Mutational analysis of a minibinder against a cupin type-2 domain-containing protein

The target was a cupin type-2 domain-containing protein from Gammaproteobacteria.

Target sequence: MIKTRIIETAIDENGNSYIFLDKEQTGWDLPGHTITDLFFSEQCPPDMLATNHEMEDKNFNLKPNQLRFFRSDIFPTKPVYDKLPSDEKPKDFKTLFYHSTTTVDYVMVTRGEIVMIVADKKVTLKAGDVVIQRGAAHAWHNYTNEVATIMGVMIGVELPKQFKRIDTVQPD

Starting minibinder sequence: MREYTKEDAMLLFLLVYLEDRPELYEQVKKMREEARKIKDKEKRREAIRKFLKKFFKENNFYYP

Co-folded model of the target and the binder:
Amino acid sequence: MIKTRIIETAIDENGNSYIFLDKEQTGWDLPGHTITDLFFSEQCPPDMLATNHEMEDKNFNLKPNQLRFFRSDIFPTKPVYDKLPSDEKPKDFKTLFYHSTTTVDYVMVTRGEIVMIVADKKVTLKAGDVVIQRGAAHAWHNYTNEVATIMGVMIGVELPKQFKRIDTVQPD
Amino acid sequence: MREYTKEDAMLLFLLVYLEDRPELYEQVKKMREEARKIKDKEKRREAIRKFLKKFFKENNFYYP
């Protein structure tokens, strides 16, 4: 089970610094990945004095001005594909888990190697590489035998008219 | 199955990821068996999507 130590600092009513919390956050184990919620704000900019940063209903699609800081640990995709019977393999599994979100995302790869699929393009990313998602539909695929980690901030935005909602389980 | 789809593949991927979660594994396995009986590609895709939406919601598997 993935665990992340989270330290959140704050100021008191006199402006003095203190440690507001020091906790171990357990990730949510999902088929193919683990999601760890790090920080949530109902508003952007966040209220410096707010003390509740829990997202009540977990969702990747945010309302405008909501902000979510997350960690995602992505399990190998390619080894799973290679286990499929040869007569049941899809020709193009690259659209598997293909989605958009109602957000602008600021993402860094912090461990391992991950491939991002956007339309017909593949981008191989290693630790230290950054992705900024401005509403583009995409998929993450881990072609290695090791877990890959991405961390990022998602900010809910007003949607332009050309934005297309694509959910992992919705019709094309 | 003539035209294998991403929805068919999703069920297989889930079986591999859920092999240590027997109750969930069996639900996905049953759906896969039922889906294989659906000859019409678009009807099969829709049936699988309906199952996945319910399955994810019931288990708090929140995907984008």

All structures and binding effects below were predicted by computation, and none was measured experimentally.

Following A9S and P64R in round 1, predicted binding was reduced, and no reliable complex was obtained. Binder Ala9, in helix 1, had rested against target Pro90. The C-terminal Pro64 had lain against target Phe60 and His99 while hydrogen bonding to target Thr168. Both replacements were more polar and may have suited these surfaces less well. The starting design remained the incumbent.

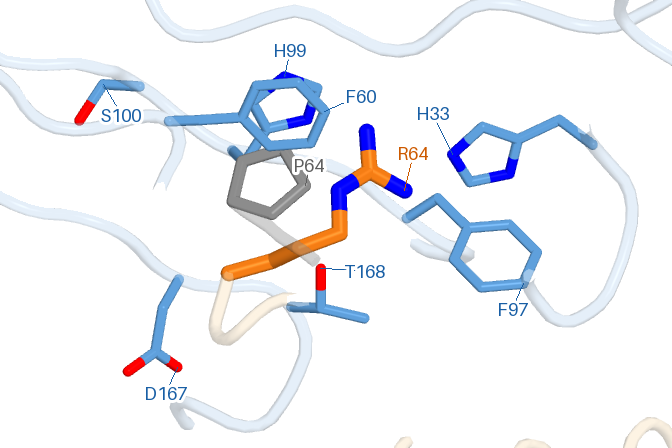
P64R near target Phe60, His99 and Thr168, with the old side chain in gray, the new one in orange and target residues in blue. Each close-up shows one of several predicted models, with close polar atoms joined by dashes; only those that persist from model to model count as bonds in the text.

Relative to the incumbent, L12N, F13Y and Y62G made the round 2 design a much poorer predicted binder, with no dependable placement. In helix 1, Leu12 had contacted target Leu84 and Glu88, and Phe13 had sat among target Thr77, Val80, Tyr81, Leu84 and Leu96. Tyr62, in the binder's tail, had hydrogen bonded to target Asp37. Adding polar groups to a largely hydrophobic contact and deleting the tail side chain could each have contributed.

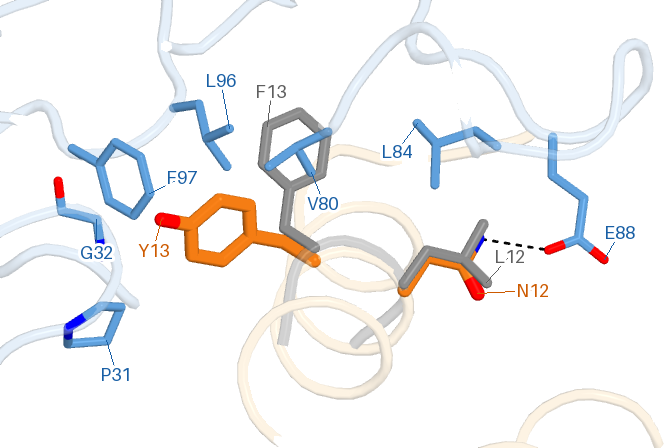
F13Y and L12N near target Val80, Leu84, Glu88 and Leu96.

In the presence of F13K, Y17M and L18K in round 3, modelled binding appeared greatly diminished, and the binder's position was unresolved. Binder Tyr17 had covered target Pro31, Gly32 and Val80 and hydrogen bonded to the backbone of target Pro76, while binder Leu18 had also met that Pro31. Helix 1 thus lost two aromatic rings and gained two charges on a face that probably needed to stay nonpolar.

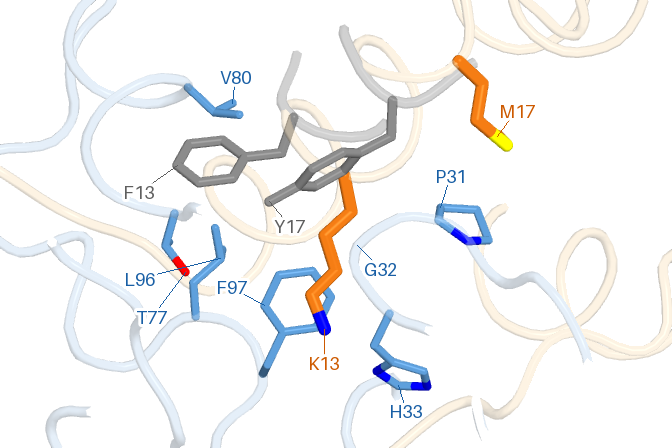
F13K and Y17M, overlaid on the earlier design's pose, near target Pro31, Gly32, Val80 and Leu96.

Following Y17I and R36F in round 4, predicted binding was reduced, without a trustworthy pose. Isoleucine lacked the reach and hydroxyl of binder Tyr17, and phenylalanine could not replace the salt bridge from Arg36, in helix 2, to target Glu88. The two effects could not be separated.

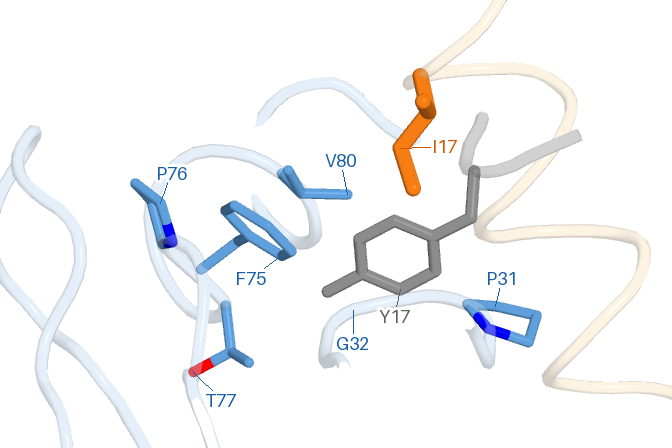
Y17I near target Pro31, Gly32, Pro76 and Val80.

Relative to the incumbent, V16Y and Y62R gave a much poorer predicted binder in round 5, and the complex could not be modelled reliably. Binder Val16 had fitted against target Val80, where tyrosine may have been too bulky. Arginine at binder position 62 would have brought a positive charge toward target Lys58, which the tyrosine had contacted along with target Phe60.

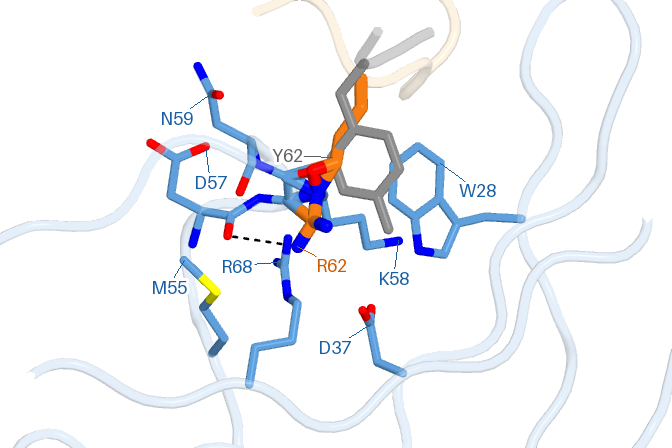
Y62R near target Asp37, Asp57, Lys58 and Asn59.

In the presence of V16E and R49N in round 6, predicted binding appeared essentially unaffected. Binder Glu16 kept the contact with target Val80 and formed a salt bridge to target Lys83. In helix 3, Arg49 had stretched along target Val169, Gln170 and Pro171, whereas the shorter asparagine reached only Gln170. Binder Tyr4 also lost its hydrogen bond to the backbone of target Glu88. Gains and losses may have cancelled, and the incumbent was retained.

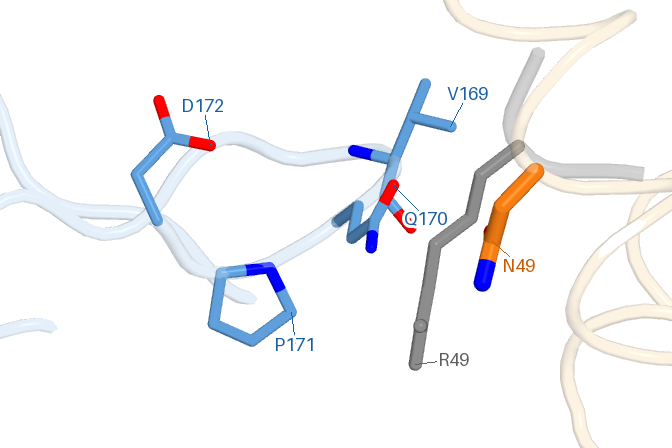
R49N near target Val169, Gln170 and Pro171.

Following A9I, M10R and F13L in round 7, computed binding was sharply reduced, and no credible pose emerged. Binder Met10 had lain on target Leu96 and Phe97, a hydrophobic surface unlikely to welcome arginine. Leucine at binder position 13 was nonpolar but smaller than the ring it replaced, and β-branched isoleucine at position 9 may have fitted awkwardly beside target Pro90.

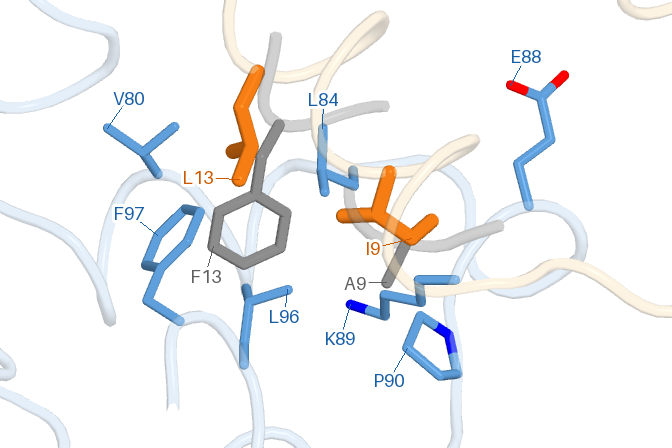
F13L and A9I near target Val80, Leu84, Pro90 and Leu96.

Relative to the incumbent, M1G and R36K made the round 8 design a better predicted binder. Neither Met1 nor Gly1 engaged the target persistently, and Lys36 gave up the salt bridge to target Glu88. Binder Phe13 gained contacts with target Pro31 and Gly32, while binder Ala9 left target Pro90 and binder Tyr4 lost its hydrogen bond. The contacts did not clearly explain the improvement, although the Arg36 bridge was evidently dispensable. Both mutations were carried forward.

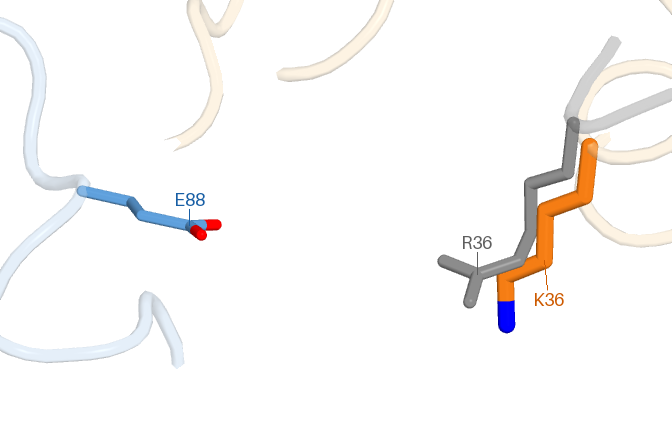
R36K near target Glu88.

In the presence of A9K and F61Y in round 9, predicted binding appeared strongly diminished, with no well-defined complex. Binder Ala9 had only grazed target Val80 and Leu96, and Phe61, in the tail, had rested on target Leu30 and Pro31. Each mutation placed a polar group beside nonpolar side chains, probably at a cost in desolvation.

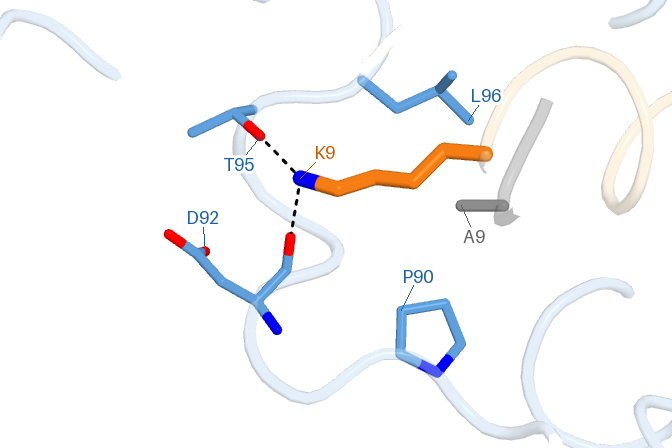
A9K near target Pro90, Asp92, Thr95 and Leu96.

Following F13Y, F61L and Y62A in round 10, modelled binding was greatly reduced, and the placement was again uncertain. In the incumbent, Phe13 contacted target Pro31, Gly32, His33, Val80 and Phe97, where an added hydroxyl may have been hard to accommodate. The tail simultaneously lost the rings that had met target Leu30, Pro31 and Lys58, so no single mutation could be held responsible.

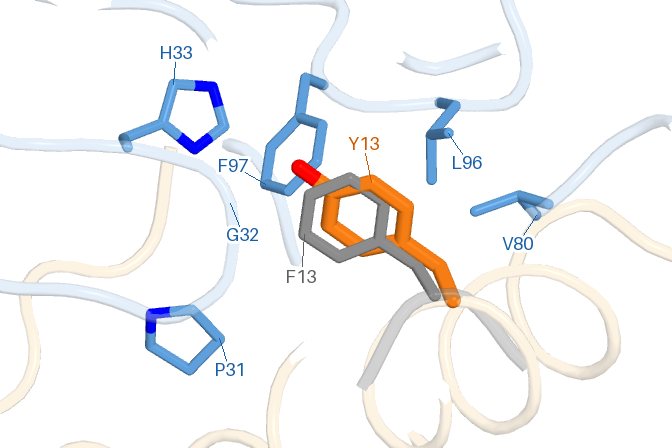
F13Y, overlaid on the earlier design's pose, near target Pro31, His33, Val80 and Phe97.

Relative to the incumbent, R2K, K6P and N60K produced a better predicted binder in round 11, in a shifted pose. Binder Lys2 formed backbone-to-backbone hydrogen bonds with target Lys89 and Lys91, where Arg2 had made no stable contact. Pro6 only brushed target Thr95 and Val169, giving up the bonds from Lys6 to target Gln170 and Asp172, and binder Lys60 lost the hydrogen bond from Asn60 to target Trp28. Binder Tyr4 regained its bond to target Glu88, binder Glu7 and Met10 reached target Val169, and binder Phe13 settled among target Val80, Tyr81, Leu84, Pro90, Phe93 and Leu96. Proline, which suits the first turn of a helix, may have helped position the N-terminus, though its effect was not isolated. The triple mutant became the incumbent.

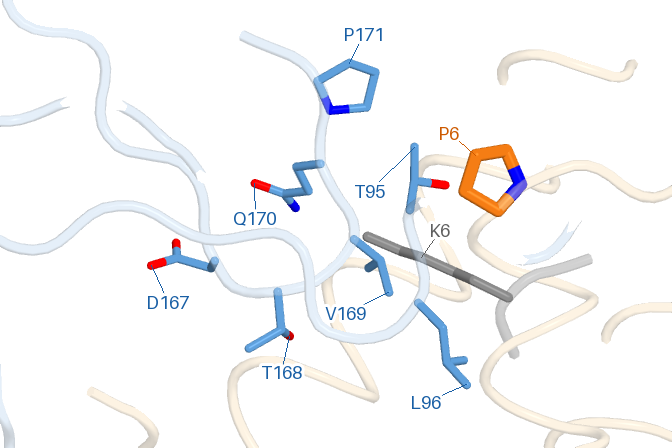
K6P near target Thr95, Val169 and Gln170.

In the presence of F13N, V16F and R49T in round 12, predicted binding appeared much diminished, and the pose moved. Binder Asn13 kept only faint contact with target Phe93 and Leu96. Binder Phe16 retained target Val80 and Leu84 but lost Lys83, and the backbone bonds of binder Lys2 disappeared. Binder Thr49 lay closer against target Val169 than arginine had, which apparently could not offset emptying the hydrophobic pocket.

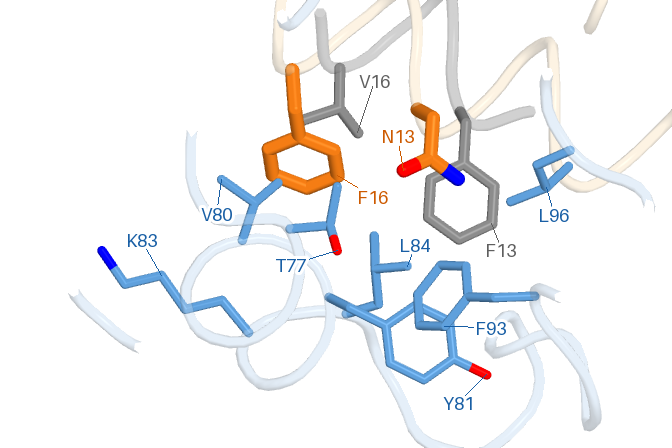
F13N and V16F near target Val80, Tyr81, Leu84, Phe93 and Leu96.

Following R21P and P64I in round 13, computed binding was sharply reduced. Arg21, in a binder loop, had only skimmed target Asp29, and proline made no lasting contact. Binder Ile64 preserved the contacts of Pro64 with target Ile35, Phe60 and Phe70 and its backbone bonds to target His99 and Trp140, but not the bond to His138. Binder Lys2 also lost its bond to target Lys91. These changes seemed modest for so large a decline, and altered backbone preferences at either site may have contributed.

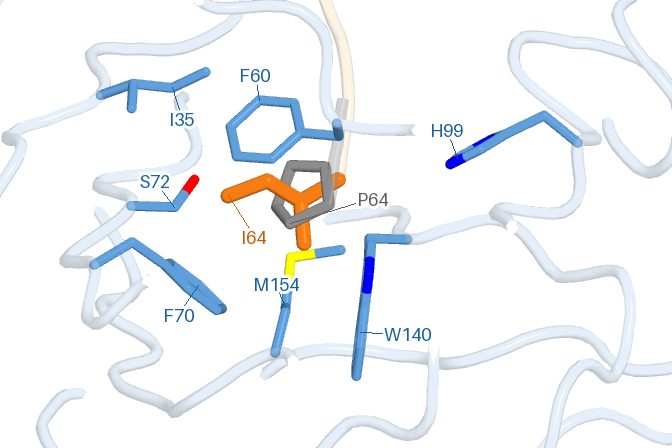
P64I near target Ile35, Phe60, Phe70, His99 and Trp140.

Relative to the incumbent, V16D and E19W made the round 14 design a poorer predicted binder. Binder Asp16 formed a salt bridge to target Lys83 but lost the contact with target Leu84. Binder Trp19 found no partner and abolished the bridge that Glu19 had made to the same lysine, and binder Lys2 lost its backbone bonds. The ion pair was therefore merely relocated, probably at the expense of nonpolar contact and helix stability.

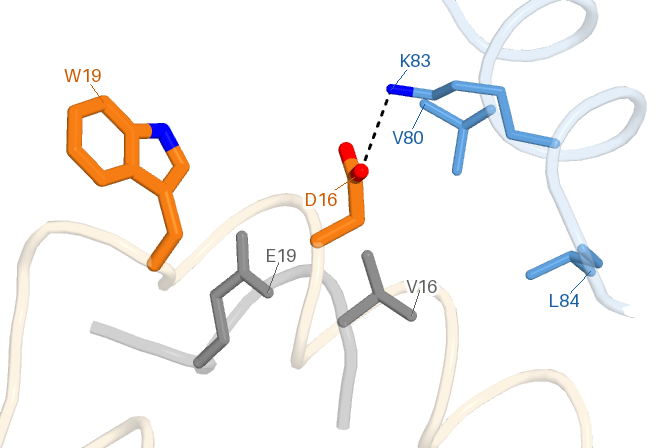
V16D and E19W near target Val80, Lys83 and Leu84.

In the presence of F13R and Y63F in round 15, predicted binding appeared greatly diminished. Binder Arg13 reached only target Val80, abandoning the rest of the pocket. In the tail, Phe63 still lay against target His33 and Phe97 but lost the contact with target Leu30 and the hydrogen bond from Tyr63 to the backbone of target Pro31. Both the helix and the tail thus appeared less well anchored.

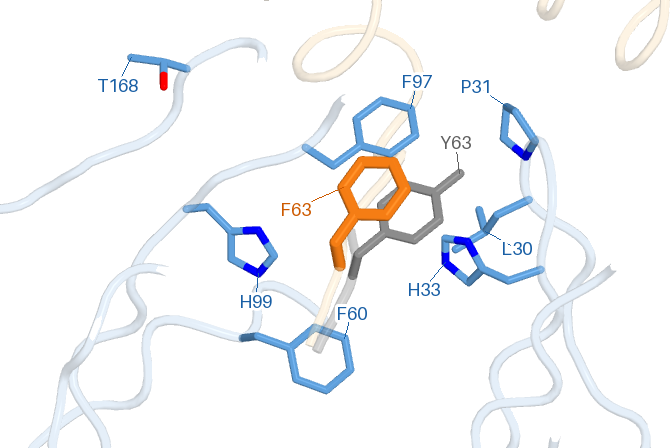
Y63F near target Leu30, Pro31, His33 and Phe97.

Following R21Q and F56P in round 16, modelled binding was strongly reduced. Binder Gln21 lost only the marginal contact with target Asp29. Phe56, in helix 3, had lain against target Phe97 and Thr168, whereas proline engaged nothing and probably disturbed the helix. Consistent with this, binder Lys53 lost its salt bridge to target Asp167 and binder Phe61 left target Leu30.

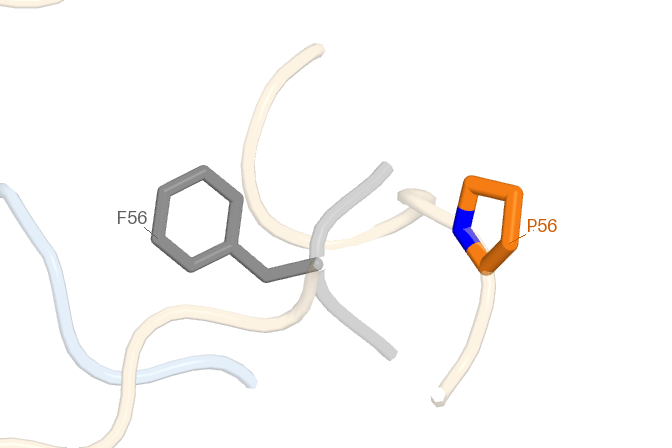
F56P, with the old binder overlaid on the new pose and no target residue close enough to be drawn.

Relative to the incumbent, Y17K and F61I gave a much poorer predicted binder in round 17, with a displaced pose. Binder Lys17 kept target Pro31 and Val80 but lost Gly32 and Phe97, and binder Phe13 moved toward these vacated residues and away from target Tyr81. Binder Ile61 retained target Leu30 and Pro31, so the loss of the Tyr17 ring was the likelier cause.

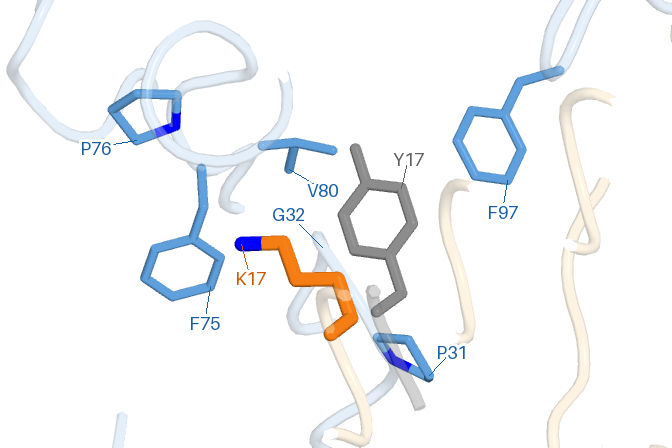
Y17K near target Pro31, Gly32, Val80 and Phe97.

In the presence of D8E and A9L in round 18, predicted binding appeared enhanced. Neither Asp8 nor Glu8 engaged the target. Binder Leu9 nestled against target Pro90, Phe93 and Leu96, where alanine had scarcely reached Leu96. Binder Arg49 gained a salt bridge to target Asp167, and binder Phe56 exchanged target Phe97 and Thr168 for Val169 and Pro171. The added hydrophobic contact was the most plausible source of the gain. Designs with serine, isoleucine or lysine here had fared worse, though with other mutations and in earlier poses. Both mutations were kept.

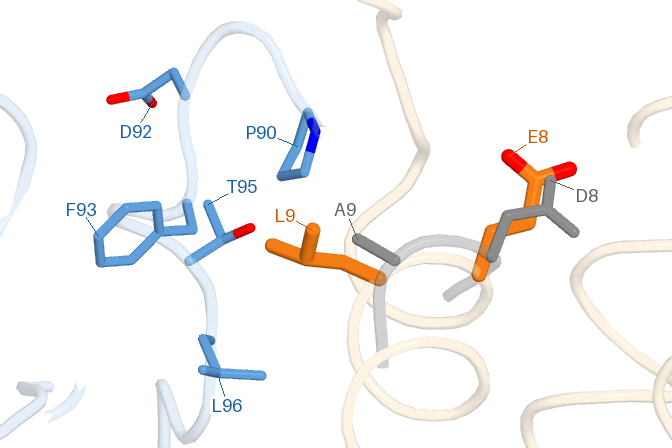
A9L and D8E near target Pro90, Phe93 and Leu96.

The resulting design was the best overall. It carried M1G, R2K, K6P, D8E, A9L, R36K and N60K, had a confidently modelled interface and was predicted to bind far better than the starting design.

Final minibinder sequence: GKEYTPEELMLLFLLVYLEDRPELYEQVKKMREEAKKIKDKEKRREAIRKFLKKFFKENKFYYP

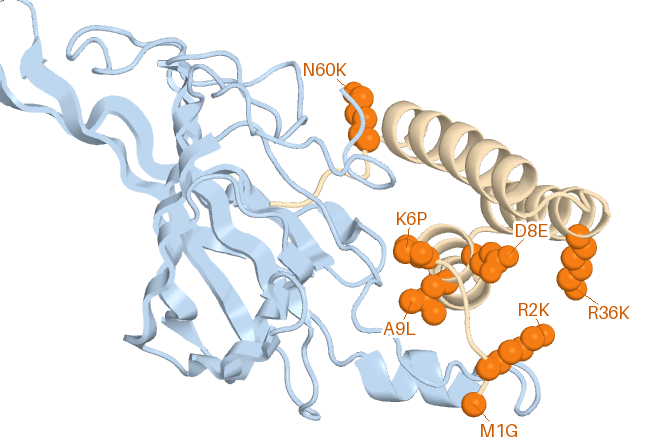
The whole final complex, with the target in pale blue, the binder in pale orange and side chains that differ from the start as orange spheres.

Overall, the predictions favored a hydrophobic face on helix 1, with binder Phe13 and Leu9 filling the target pocket lined by Val80, Tyr81, Leu84, Pro90, Phe93 and Leu96. Binder Met10, Leu12 and Val16 flanked this site, and binder Tyr17 covered target Pro31, Gly32 and Phe97. The aromatic binder tail of Phe61, Tyr62 and Tyr63 formed a second anchor, ending with Pro64 against target Ile35, Phe60 and Phe70. Binder Phe56 met target Val169 and Pro171, and the N-terminus, with Lys2 and Pro6, paired with the target backbone at Lys89 and Lys91. Charge was accommodated at the rim, with acidic binder residues facing target Lys83 and basic ones facing target Glu88 and Asp167, although individual salt bridges could be lost in improved designs.

Because mutations were always combined, these preferences remained inferences. The predictions disfavored every design that replaced binder Phe13, Tyr17 or a residue from 61 to 64, even conservatively. They also argued against polar groups at binder positions 9, 10 and 12, aromatic bulk at position 16 and proline within helix 3.